# Designing a minibinder for the copper chaperone PCu(A)C

PCu(A)C is a copper chaperone, here from Alphaproteobacteria. Its binding site for our designs is a methionine-rich surface of strands and loops, with one strand available for backbone pairing.

Target sequence: MRSNILIAAAAAFPLITTGAVAHGTSADHHASNQEVTETTADHHAVEAGDLRIAHPRVRAMLPGQPSGGGYMVIENTGSDDDRLLTLTSPRAGKVEVHTMEMNNDVMVMRPVKGGLTIPAGETVTLEPGGLHVMFMQVEKGFQEGESIPLTLEFEKAGKVDLELTAGPARGSASDTGHSH

The 71-residue starting binder meets this site with its first strand and a helix.

Starting sequence: ERIYKFRYYDDDEDSYIDFEYDEDNDRLRVIKYEGDEVEEIDPDEDMDLFEQELLFMFLEFIRLLFRRRRR

Computed backbone of the complex, before any changes:
Amino acid sequence: MRSNILIAAAAAFPLITTGAVAHGTSADHHASNQEVTETTADHHAVEAGDLRIAHPRVRAMLPGQPSGGGYMVIENTGSDDDRLLTLTSPRAGKVEVHTMEMNNDVMVMRPVKGGLTIPAGETVTLEPGGLHVMFMQVEKGFQEGESIPLTLEFEKAGKVDLELTAGPARGSASDTGHSH
Amino acid sequence: ERIYKFRYYDDDEDSYIDFEYDEDNDRLRVIKYEGDEVEEIDPDEDMDLFEQELLFMFLEFIRLLFRRRRR
């Protein structure tokens, strides 16, 4: 019981750092792989019809978690409302959007019924503590750095395929230095 | 003093889960509804990983509210 604390100081092995730095010089190789088209500031934004979907991500899942949250920002630049009808992923048995409503000291979380409306000219944000994607019946948990496929079906824009990047499990480690 | 209440509906709406968290006494109640059946479970022994995830998501929201109050 008493010997575990002192071993943590042996993390001064620079060999791993040297290997990672050697490949860091080729980071430009992957920086603009996807598109240089209309998305100037966000390489992972996906455009479909009048919709622009940015920052698609999930949390990594703790061992044994059967479900986890996903997030994104959906901008509708068109003149008509659209509606997110269904979500599917080969990594989950069920994928839904859940809403949260505060009602007289009771916070109610429920699946969005009838689809999630994306009003014309507006942005709908799915984020922790609000609207969010719930991946359910997940057999193989998401690990940090993994790319998770998700297909969205919109009433107007049609089917949109996304890849969600798994960030850290719970945002405890990566909140320093960045204001989000 | 402050008791947080929240409810999760299943997508089938035949069942839902109520959580009551008494912050002052660090006490949690978990009540599951299935059709006409009502079952209060012991959160220390009977709460499964899905229910723990739901509770975590609610508590994360409370944490975000505290951050916004500071700024």

All structures here are modeled, so read every effect on binding as a prediction, not a measurement. Mutations always refer to the binder, and each design is built from and compared with the best design so far.

## The helix and the paired strand

What happens with D44E, F56Y and L59K, when only F56 touches the target, at R170? Predicted affinity is higher, and all three mutations carry forward. The binder shifts, bringing Y56 against target Q65 and P66, and E53 against target S67. Better seating along this loop may explain the gain, though no mutation is tested alone.

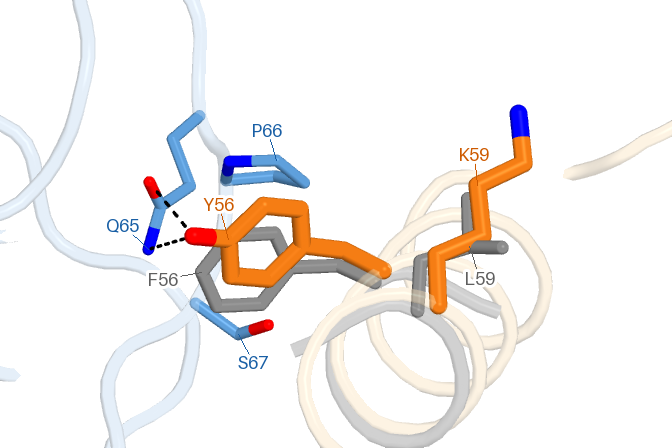
F56Y and L59K with target Q65, P66 and S67, showing old side chains in gray, new ones in orange and target residues in blue. In every panel, a dashed line is a polar contact in that particular model; only those that persist from model to model count as bonds in the text.

How about K5V, E13L, E53D and E60R? K5 touches target V106, E13 and E60 form salt bridges with target R110 and R59, and E53 hydrogen-bonds to target S67 and Q137. This set is expected to hurt badly. The shorter D53 no longer reaches target Q137 or M136, and R60 puts positive charge beside target R59; either could be costly.

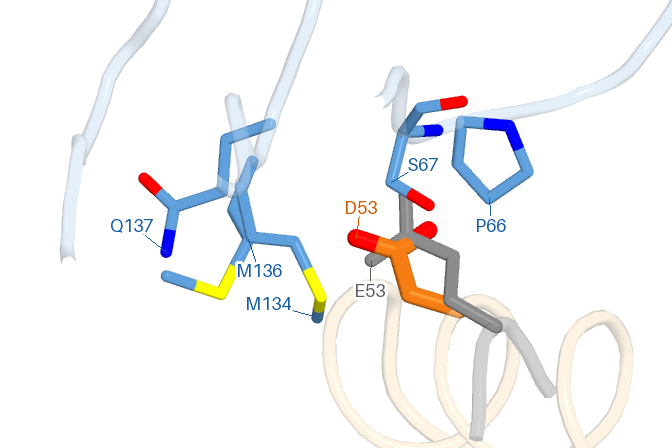
E53D with target P66, S67, M136 and Q137.

What do K5R, F6L, L49G and R67Q do? K5 and F6 lie against the target strand, F6 at M107 and M109, while L49 and R67 only graze the target. Predicted affinity is much lower. The strand contacts persist, but the binder shifts and its F61 leaves target P128 and H132. Smaller leucine or helix-loosening glycine might cause that movement.

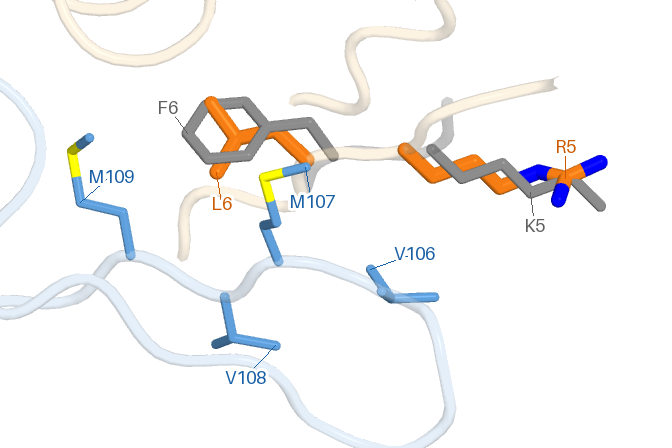
F6L and K5R with target V106 through M109.

Where do Y9E, Q52K, M57R and R63E lead? Y9 rests on target V108 and R110, M57 on target G69 and M134, and the others make glancing contact. They are expected to help, and this becomes the best design so far. E9 adds a salt bridge to target R110, while R57 hydrogen-bonds to target S67 and still covers M134. Arginine's long stem and polar tip plausibly suit this mixed surface, but credit belongs to the group.

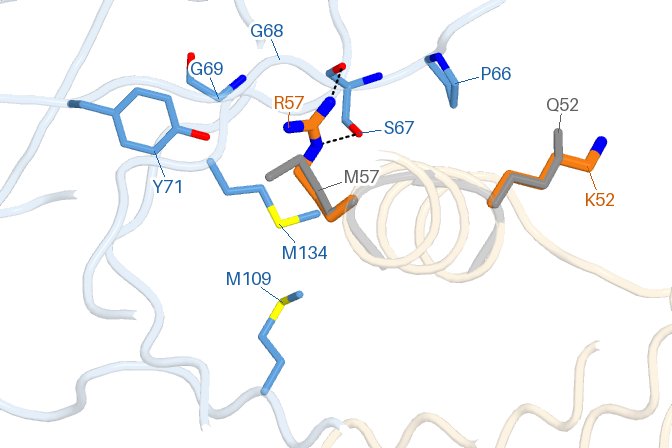
M57R and Q52K with target P66, S67, M109 and M134.

## The methionine patch and its rim

Do E13G, L64F and R68E matter? Of the old residues, only L64 steadily touches the target, at P128. Predicted affinity hardly moves, so they are not kept. F64 meets the same proline, suggesting that either hydrophobic side chain serves.

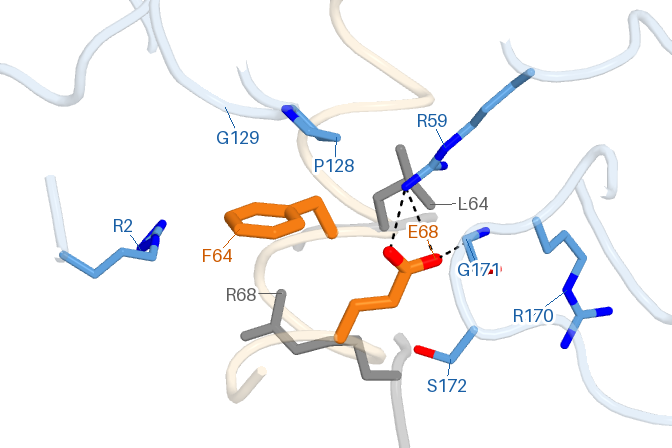
L64F and R68E with target R59, P128 and R170.

What follows from F50L, E53M and F58Y? F50 touches target M136, E53 spans target S67 and Q137, and F58 covers target M107 and M109. Predicted affinity drops sharply. L50 loses contact, M53 lacks the hydrogen bond to target Q137, and Y58 trades target M107 for M100. Extra hydrophobicity at 53 apparently cannot make up for these changes.

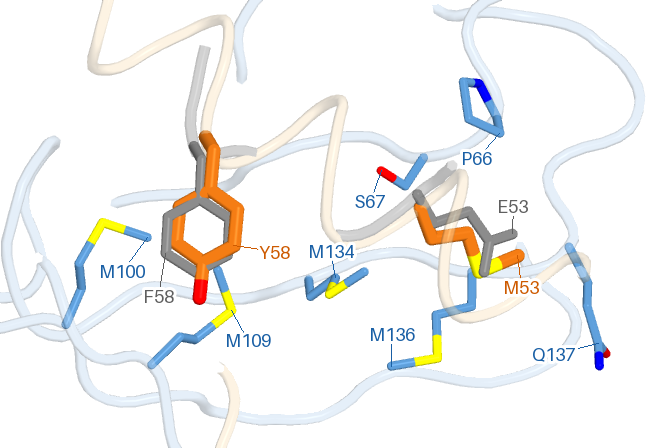
E53M and F58Y with target S67, M100, M109 and M136.

And D10M, K52V and F61Q? D10 pairs with target K113, K52 brushes target P66, and F61 sits among target M100, M109, P128 and H132. Expected binding is about the same, and the best design so far stands. The salt bridge goes, but V52 meets target P66, and Q61 hydrogen-bonds to target Y71 and the G129 backbone. Polar bonds may compensate for the missing ring.

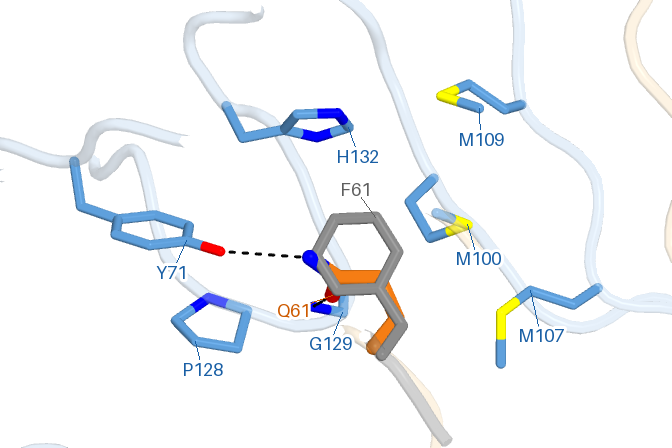
F61Q with target Y71, M100, M107 and G129.

What would you expect from R7Q, F50L, E60R and F66S? R7 pairs through its backbone with target M107 and M109, F50 and F66 touch target M136 and M107 respectively, and E60 now just brushes target R59 and Y71. The combination is expected to hurt severely. The model cannot place this binder reliably, so contacts offer no explanation.

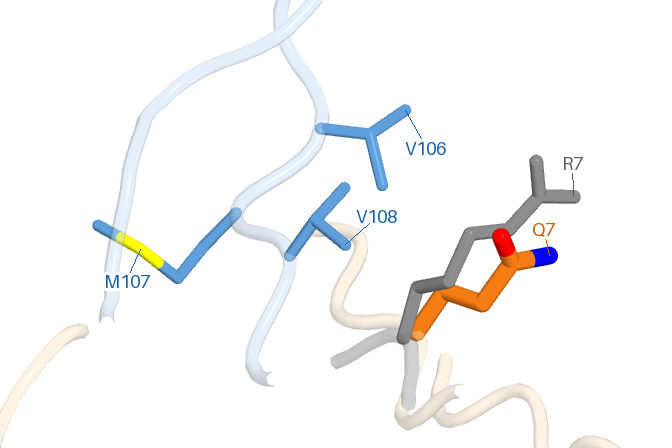
R7Q with target V106, M107 and V108.

How do R7Y, R57M, F58V and R68S fare? R7 pairs with the target strand, R57 bonds to target S67, F58 covers target M107 and M109, and R68 has no steady partner. Predicted affinity is far lower. Y7 preserves the pairing, but M57 lacks the serine bonds and V58 no longer reaches target M107. Valine may be too small for this patch.

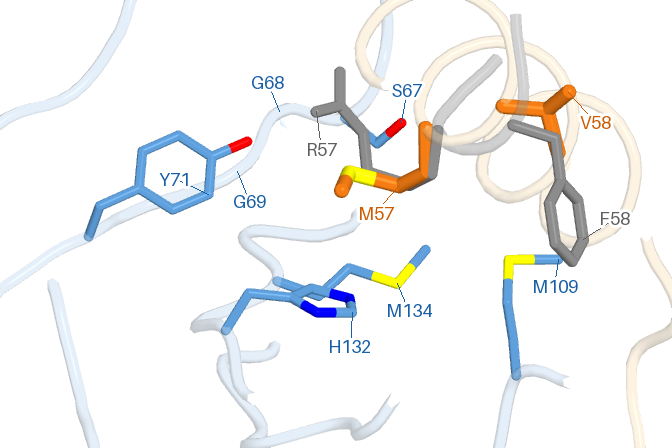
R57M and F58V with target S67, M109 and M134.

What about D11I, E13L, E53F and L65Y? D11 and E13 now lack steady partners, E53 bonds to target S67 and Q137, and L65 skims target M100. A large loss of affinity is predicted. Y65 reaches target M102, but binder positions 53 and 57 both lose their hydrogen bonds to the target. A bulky ring at 53 probably disrupts that polar network.

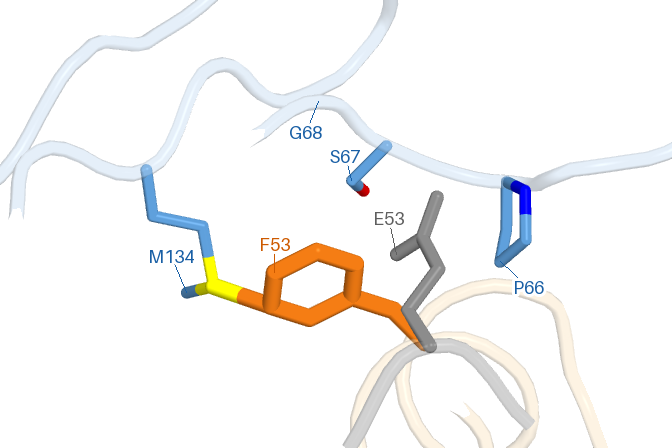
E53F with target P66, S67, G68 and M134.

## The strand edge and the helix face

Suppose we make K5R, E9Y, R57M and F61W: what changes? K5 touches target V106, E9 pairs with target R110, R57 bonds to target S67, and F61 lies by target M100 and H132. Predicted affinity is essentially level, and nothing carries forward. The salt bridge and serine bonds disappear, while W61 picks up target M107 and G129. Either the other mutations compensate for restoring Y9 and M57, or those polar contacts matter less than they appear to.

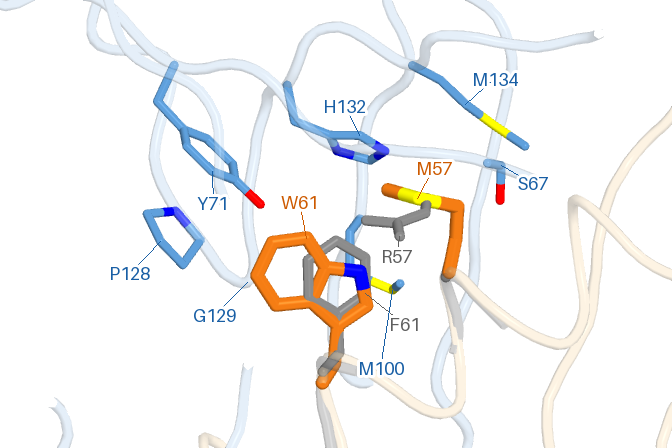
F61W and R57M with target S67, M100, G129 and H132.

Which way do R7I, L64S and F66A push? R7 pairs with the target strand, L64 touches target P128, and F66 touches target M107. They are expected to hurt greatly. I7 keeps the pairing, but S64 and A66 lose contact, and the shifted binder loses E53's hydrogen bonds. The large hydrophobic residues may steady the helix end.

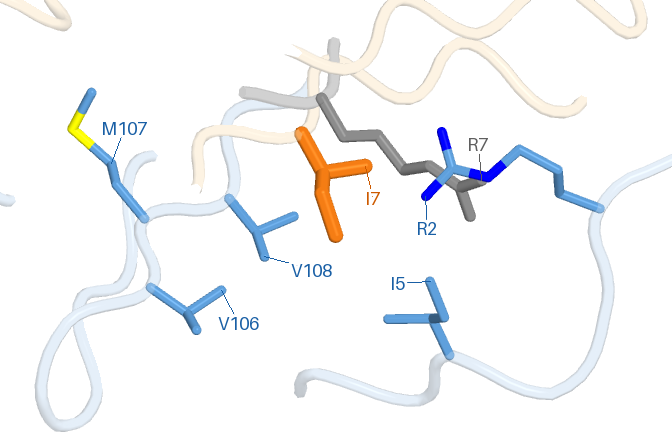
R7I with target V106, M107 and V108.

What comes of E9Y, R57Y, F61Y and F66R, whose old side chains meet partners including target R110, S67, H132 and M107, respectively? Predicted affinity is lower. Y57 bonds to the target G68 backbone, Y61 moves to target M102 and M107, and binder R66 and F58 are left without their former contacts. Poorer coverage of the methionines is a plausible cause.

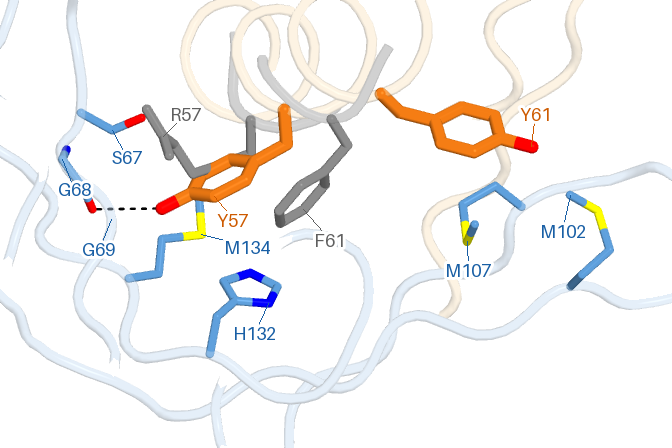
R57Y and F61Y with target G68, M102, M107 and H132.

How does the binder respond to R7F, Y8F and E60Y? R7 pairs with the target strand, Y8 rests on target M109 and P111, and E60 lightly touches target R59 and Y71. Expected affinity falls steeply. No dependable bound arrangement emerges, leaving the cause open.

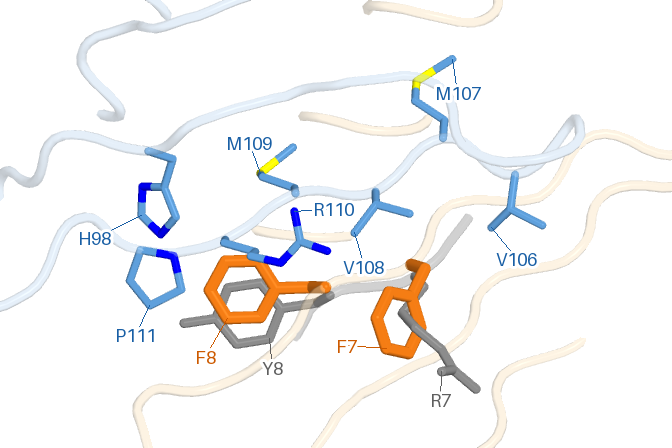
R7F and Y8F with target V106 through P111.

What if we make K5G, E9G and F58N? K5 lies against target V106, E9 against target V108 and R110, and F58 against target M107 and M109. This is expected to hurt a great deal. The glycines retain only their backbone bonds, and N58 scarcely reaches the methionines. Strand pairing probably needs side-chain support, and glycine may also loosen the strand.

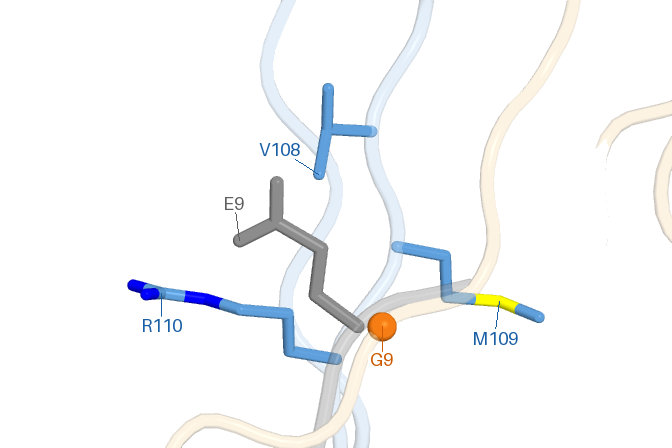
E9G with target V108, M109 and R110.

What is the effect of D12E, E53G, L54D and E60Y? D12 and E60 only graze the target, E53 bonds to target S67 and Q137, and L54 touches target M134. Predicted affinity is much lower. Y60 gains a hydrogen bond to target Y71, but the binder shifts, G53 makes little contact and D54 makes no steady contact. Losing the glutamate and replacing a hydrophobic contact with a charge may outweigh any gain.

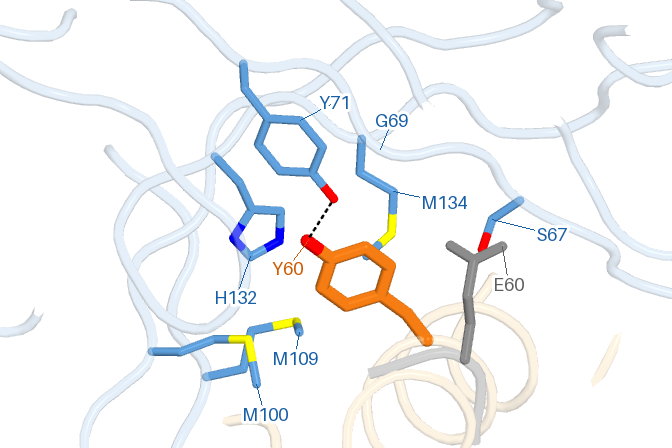
E60Y with target Y71, M100, H132 and M134.

## The whole interface

The best design overall is the fourth, carrying Y9E, D44E, Q52K, F56Y, M57R, L59K and R63E. Its predicted affinity is much higher than the starting binder's, and its interface is modeled with confidence.

Final sequence: ERIYKFRYEDDDEDSYIDFEYDEDNDRLRVIKYEGDEVEEIDPEEDMDLFEKELLYRFKEFIELLFRRRRR

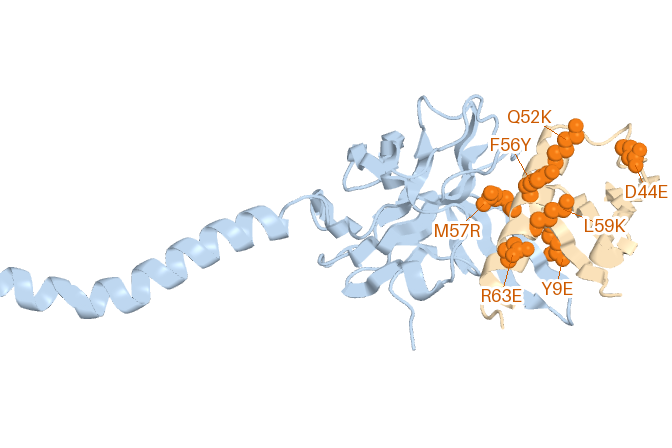
The final complex, with the target in pale blue, the binder in pale orange and side chains that differ from the start as orange spheres.

So what does this target want? Because mutations come in groups, each preference is an inference. The predictions favor a binder strand at positions 5 to 9 that pairs with the backbone of target M107 and M109, with side chains covering target V106 through P111. They also favor large hydrophobic residues against the target methionines: binder F6, F58, I62 and F66 on M107, Y8 and F58 on M109, L54 on M134, and F50 on M136.

At the rim, they favor binder Y56 against target Q65 and P66, and E53 linking target S67 and Q137. Binder positions 9, 57 and 61 look more flexible: in suitable combinations they accept glutamate or tyrosine, arginine or methionine, and phenylalanine, tryptophan or glutamine, respectively.

The predictions argue against glycine in the binder strand and against replacing its F50, E53, F58 or F66. Every design that changes binder R7 or E60 also has much lower predicted affinity, so both are best retained, although their individual roles remain unresolved.